Biochemist: How does a small helical binder grip a site where exposed leucine and proline side chains sit among charged and polar ones? The target is uracil-DNA glycosylase from Helicobacter hepaticus.

Target sequence: MTINLDKIKIPDDWKQLLASEFLSPYFADIKTHYLNALQNKEMIYPKPHQIFAAFNLTPLSSLKVVILGQDPYHGSGIIEGVETPQAMGLSFSVPRGMPIPPSLKNIYAELSQSLHITPPTHGDLSGWARQGVLLLNAILSVRANAPASHKHFGWEYFSDGVIRALSAHKEHLVFMLWGNYAKKKAPLIDASKHKIITAPHPSPLARGFVGSNVFLQANIYLQEHAKEPIAWEKL

Starting minibinder: MFEELLEKGKNAKDKQKFFDELIEKLFEHEEDLPSDFIVEILKELLREARENGPDSLSPEQIKEIEELLEYFSQ

Structural biologist: It has to cover the nonpolar surface without stranding polar groups. The structures and binding effects here are all model predictions, with nothing measured. Each trial mutates the template, meaning the best binder so far.

Biochemist: Trial 1 makes two binder mutations, E to K at position 31 and Y to M at position 71.

Structural biologist: E31 sits near the target's like-charged D71 and makes a backbone hydrogen bond with its H74. Y71 lies against target K105, N106 and P204, hydrogen-bonding to the first two. The pair is expected to help, and becomes the template. K31 keeps the backbone bond and adds a salt bridge to D71 and a hydrogen bond to target Q70. M71 lets go of N106, while binder F72 gains target P204. Turning repulsion into attraction is a plausible reason, though neither mutation is isolated.

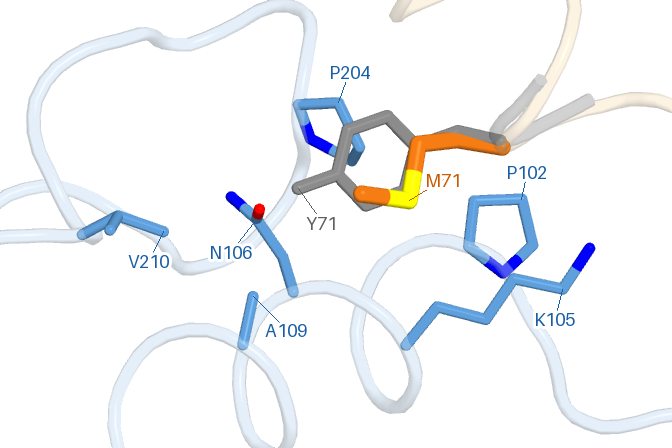
Y to M at position 71 near target K105, N106 and P204, with the old side chain gray, the new one orange and target residues blue. Throughout, dashed lines are the polar contacts of just the one model drawn; the text counts only contacts that most of the models share.

Biochemist: What about E to P at position 64 with F to A at position 72?

Structural biologist: Both are in the binder's fourth helix, where E64 pairs with target R207 and F72 covers target P102, P204 and L205. This is expected to hurt badly, and no reliable bound structure emerges. Proline may disrupt the helix as well as removing the charge, and alanine offers far less nonpolar surface.

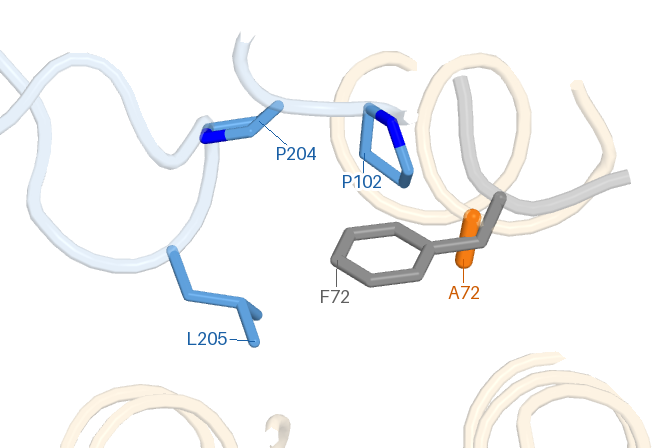
F to A at position 72, overlaid on the template's pose, with target P102, P204 and L205.

Biochemist: Trial 3 has F to Y at position 27 and E to I at position 64.

Structural biologist: F27, in the second helix, rests on target H201, S203, L205 and A206, and E64 bridges to R207. The mutations are expected to hurt considerably. Y27 keeps the same neighbours, but I64 only grazes R207, and binder I23 loses contact with that arginine. The missing salt bridge may be responsible, although the added hydroxyl could also cost something.

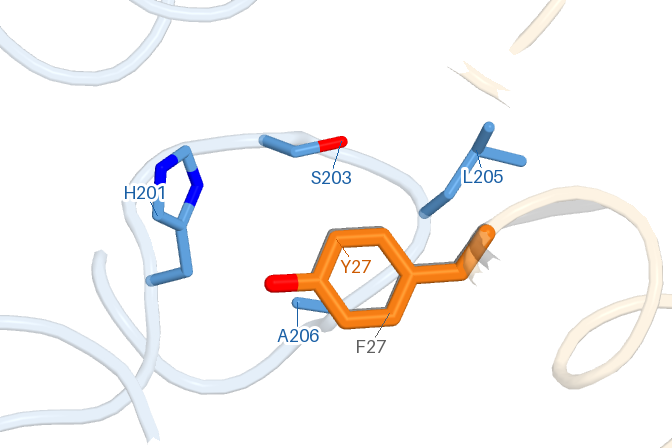
F to Y at position 27, with target H201, S203, L205 and A206.

Biochemist: And K to H at position 31 with F to K at position 72?

Structural biologist: K31 engages target Q70, D71 and H74, while F72 covers the two prolines and L205. Together they are expected to hurt severely, leaving the binder's placement uncertain. Histidine, short and mostly neutral, probably pairs less well with aspartate, and lysine brings a charge to a nonpolar patch.

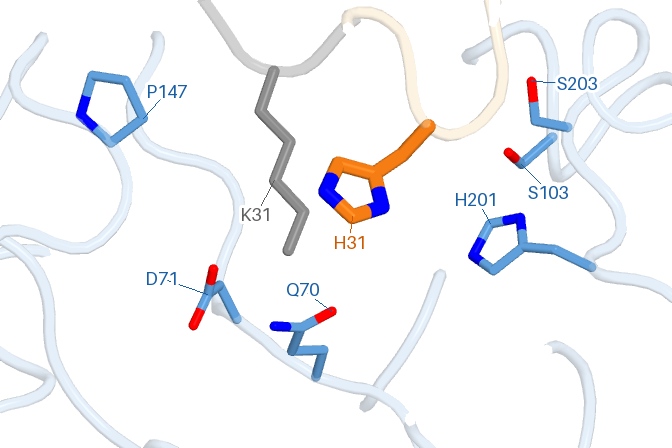
K to H at position 31, overlaid on the template's pose, with target Q70, D71 and H201.

Biochemist: Trial 5 combines K to Q at position 31 and D to K at position 32.

Structural biologist: K31 holds the bridge to target D71, and D32 just brushes target P147. Little change is expected, so the template stays. Q31 hydrogen-bonds to D71 and keeps the backbone bond to H74, and both new residues lean on P147. These contacts, or the relocated positive charge, may offset the lost bridge.

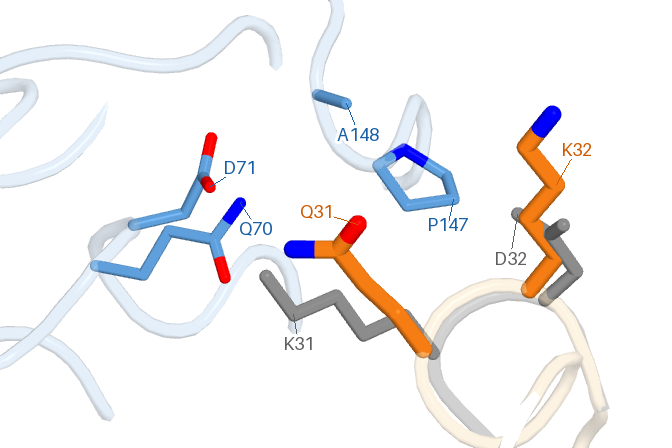
K to Q at position 31 and D to K at position 32, with target Q70, D71 and P147.

Biochemist: Suppose we take F to E at position 27 and K to D at position 31.

Structural biologist: F27 lies across target H201, S203, L205 and A206, and K31 pairs with target D71. The change is expected to hurt greatly, and the model finds no convincing complex. Presumably one carboxylate is costly to bury while the other repels D71.

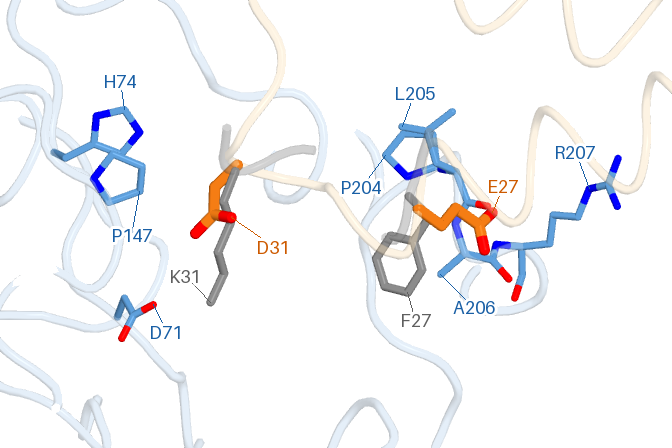
F to E at position 27 and K to D at position 31, overlaid on the template's pose, with target D71, L205 and A206.

Biochemist: Trial 7 is K to Q at position 31 with M to Y at position 71.

Structural biologist: K31 bonds to target Q70, D71 and H74, and M71 meets target K105 and P204. This combination is expected to hurt a great deal. Q31 retains only its backbone bond to H74. Y71 regains its hydrogen bond to N106 and also reaches P102, so extra contacts are no guarantee. Since Q31 is tolerated beside K32, either tyrosine is the poorer fit or glutamine needs that neighbouring lysine.

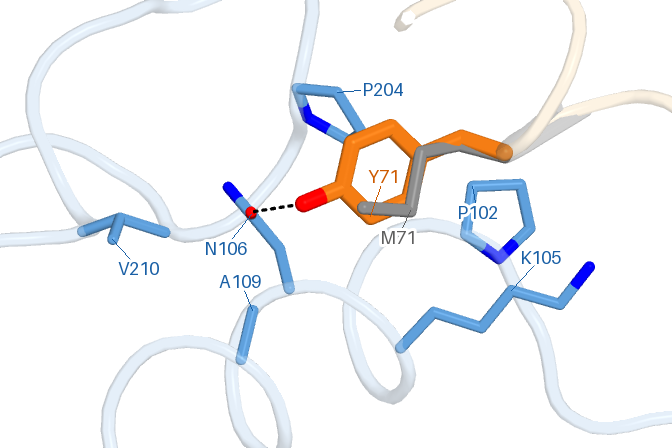
M to Y at position 71, with target P102, K105, N106 and P204.

Biochemist: How do L to Q at position 26 and I to M at position 38 fare?

Structural biologist: L26 presses against target L205, which I38, in the third helix, only skims. They are expected to hurt heavily, with no dependable binding geometry. Glutamine puts a polar amide against leucine, and methionine might disturb the binder's own packing.

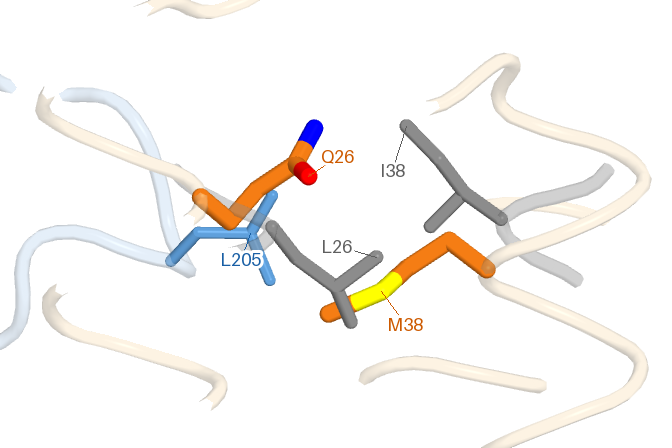
L to Q at position 26 and I to M at position 38, overlaid on the template's pose, with target L205.

Biochemist: Trial 9 pairs E to Q at position 30 with E to N at position 64.

Structural biologist: E30 hydrogen-bonds to target S203 and lies along L205, while E64 bridges to R207. Mutating both is expected to hurt sharply, and the predicted complex is unreliable. Amides can still hydrogen-bond, but these remove two negative charges, and asparagine is shorter, so the hold on R207 probably weakens.

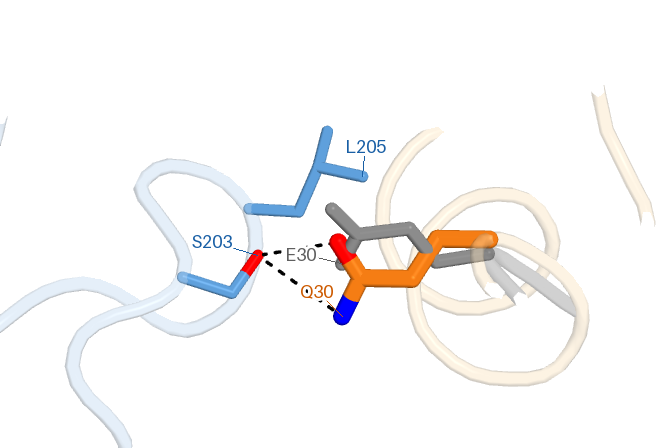
E to Q at position 30, with target S203 and L205.

Biochemist: What happens with I to L at position 23 and F to D at position 27?

Structural biologist: I23 contacts target L205 and R207, and F27 covers L205 from one helical turn along. The pair is expected to hurt badly, and no trustworthy arrangement appears. Replacing a ring with a small charged group looks the likelier cause, but the leucine is never tested alone.

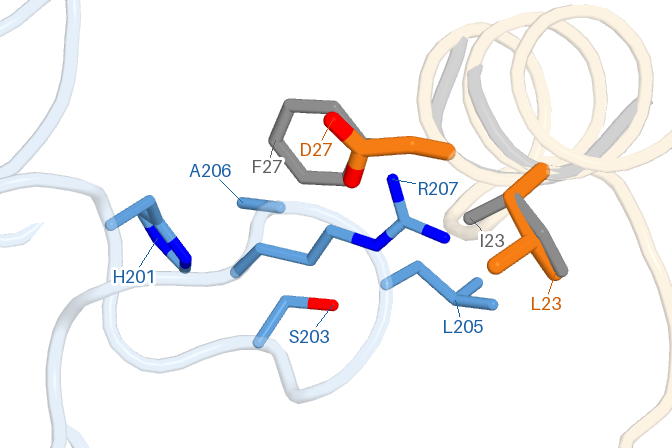
I to L at position 23 and F to D at position 27, with target H201, L205 and R207.

Biochemist: Trial 11 brings I to E at position 38 and L to Y at position 68.

Structural biologist: I38 is at the fringe of target L205, and L68 fits against P204 and L205. These are expected to hurt substantially, with the binding mode left unresolved. Tyrosine may be too bulky there, and glutamate may unsettle nonpolar packing within the binder.

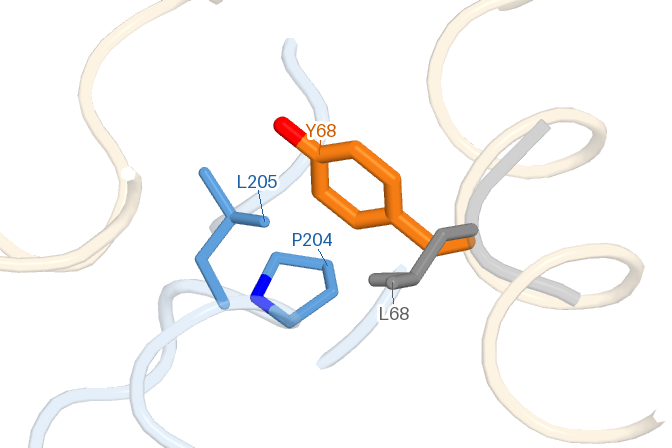
L to Y at position 68, overlaid on the template's pose, with target P204 and L205.

Biochemist: And L to Y at position 26 with I to D at position 38?

Structural biologist: Both original residues meet target L205, I38 only faintly. The mutations are expected to hurt severely, and the binder cannot be placed with confidence. A large ring could crowd L205, while aspartate suits neither a helix nor nonpolar surroundings.

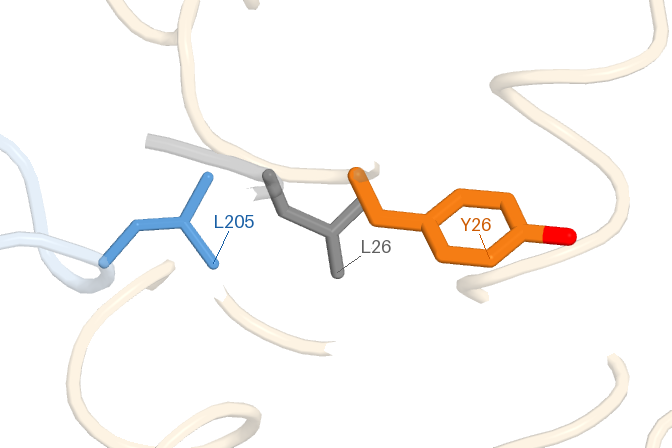
L to Y at position 26, overlaid on the template's pose, with target L205.

Biochemist: Trial 13 uses F to W at position 27 and E to T at position 30.

Structural biologist: Both template residues touch target S203 and L205, with E30 hydrogen-bonding to the serine. This is expected to hurt greatly, again without a credible complex. Tryptophan may overfill the space, and threonine may be too short to reach S203.

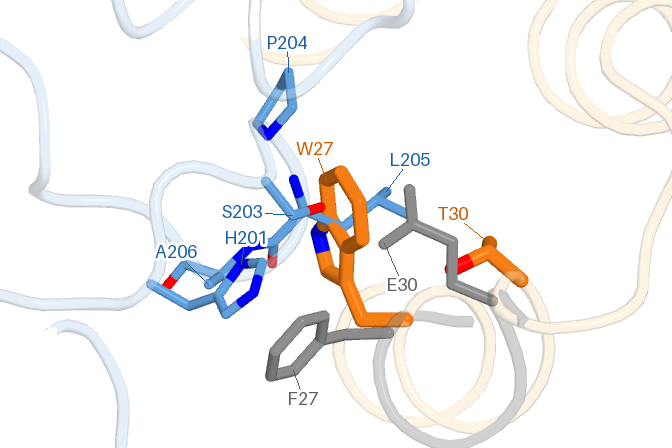
F to W at position 27 and E to T at position 30, overlaid on the template's pose, with target H201, S203 and L205.

Biochemist: What of I to T at position 23 and M to R at position 71?

Structural biologist: I23 sits against target L205 and R207, and M71 against target K105 and P204. The swap is expected to hurt considerably, and the docking becomes uncertain. Threonine offers less nonpolar surface, and arginine may be repelled by K105.

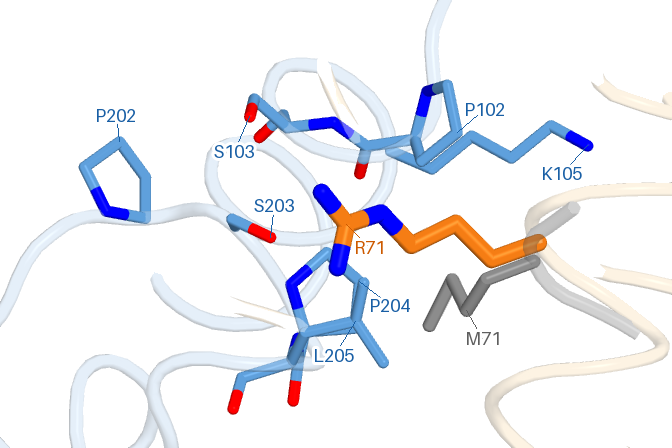
M to R at position 71, overlaid on the template's pose, with target K105, P204 and L205.

Biochemist: Trial 15 is K to E at position 13 with F to Y at position 19.

Structural biologist: K13, in a loop, has no lasting contact with the target, and F19 only grazes target R207. These mutations are expected to help, and join the template. E13 still makes no stable contact and Y19 still only grazes R207, so the contacts do not explain the gain.

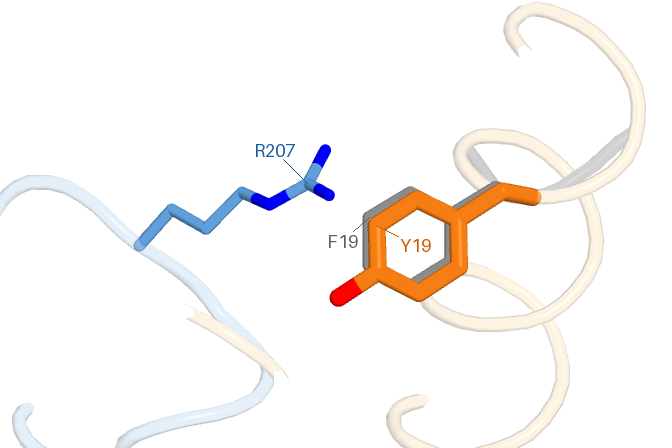
F to Y at position 19, with target R207.

Biochemist: How about F to H at position 27 and S to N at position 35?

Structural biologist: F27 covers target H201, S203, L205 and A206, while S35 has no consistent partner on the target. The pair is expected to hurt. H27 loses S203 but keeps the others, and N35 brushes target P102. A smaller, more polar ring probably fits this surface less well.

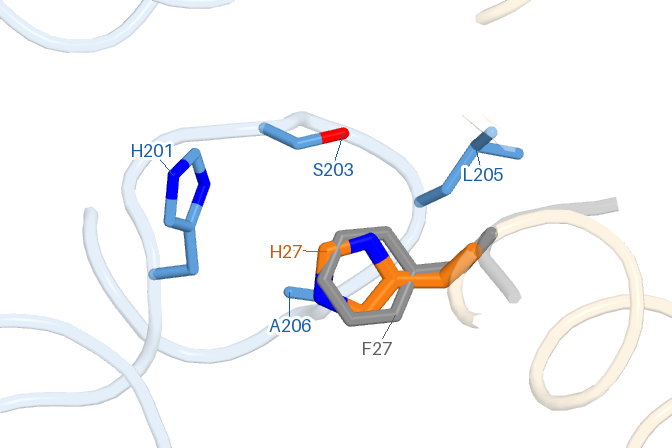
F to H at position 27, with target H201, S203, L205 and A206.

Biochemist: Trial 17 has N to H at position 52 and F to Y at position 72.

Structural biologist: N52 makes no regular contact with the target, and F72 lies on target P102, P204 and L205. No real difference is expected, and the template stands. H52 remains unengaged, while Y72 preserves the packing and hydrogen-bonds to target S203. That bond may merely repay the cost of taking the hydroxyl out of water.

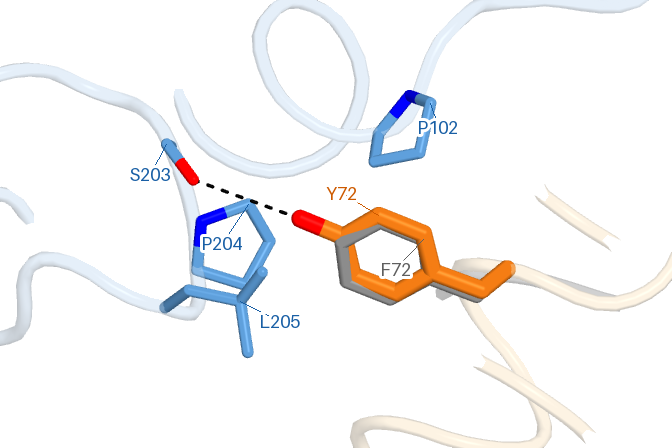
F to Y at position 72, with target P102, S203, P204 and L205.

Biochemist: Which design comes out best overall?

Structural biologist: The one from trial 15, carrying E13, Y19, K31 and M71. Its interface is predicted with confidence, and its mutations together are expected to help greatly relative to the start.

Final sequence: MFEELLEKGKNAEDKQKFYDELIEKLFEHEKDLPSDFIVEILKELLREARENGPDSLSPEQIKEIEELLEMFSQ

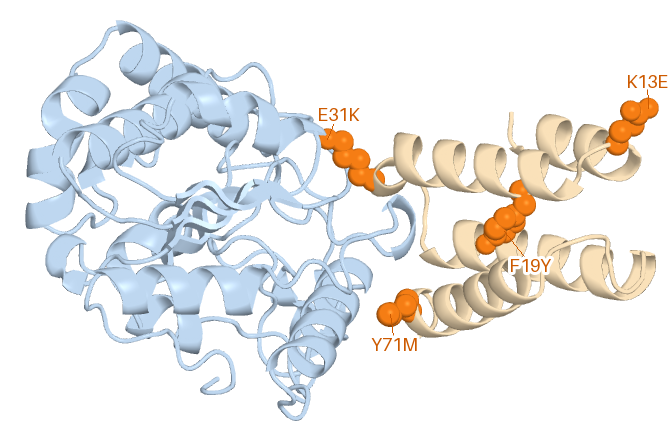
The final complex, with the target pale blue, the binder pale orange and side chains that differ from the start as orange spheres.

Biochemist: So what does this target want from a binder?

Structural biologist: The predictions favor a nonpolar collar around target L205, formed by binder I23, L26, F27, L68 and F72. Phenylalanine is preferred at 27, while 72 also accepts tyrosine. Around that collar, acidic D20 and E64 pair with target R207, and E30 hydrogen-bonds to target S203. Binder K31 complements target D71, though glutamine serves with a lysine next door. Binder M71 packs against target K105, N106 and P204, and both it and binder E70 make backbone hydrogen bonds with K105.

The predictions argue against charges or ill-sized side chains in the collar, an acid facing target D71, losing E64, and replacing I38 despite its slight contact. Because every trial changes two positions, these single-residue preferences remain inferences.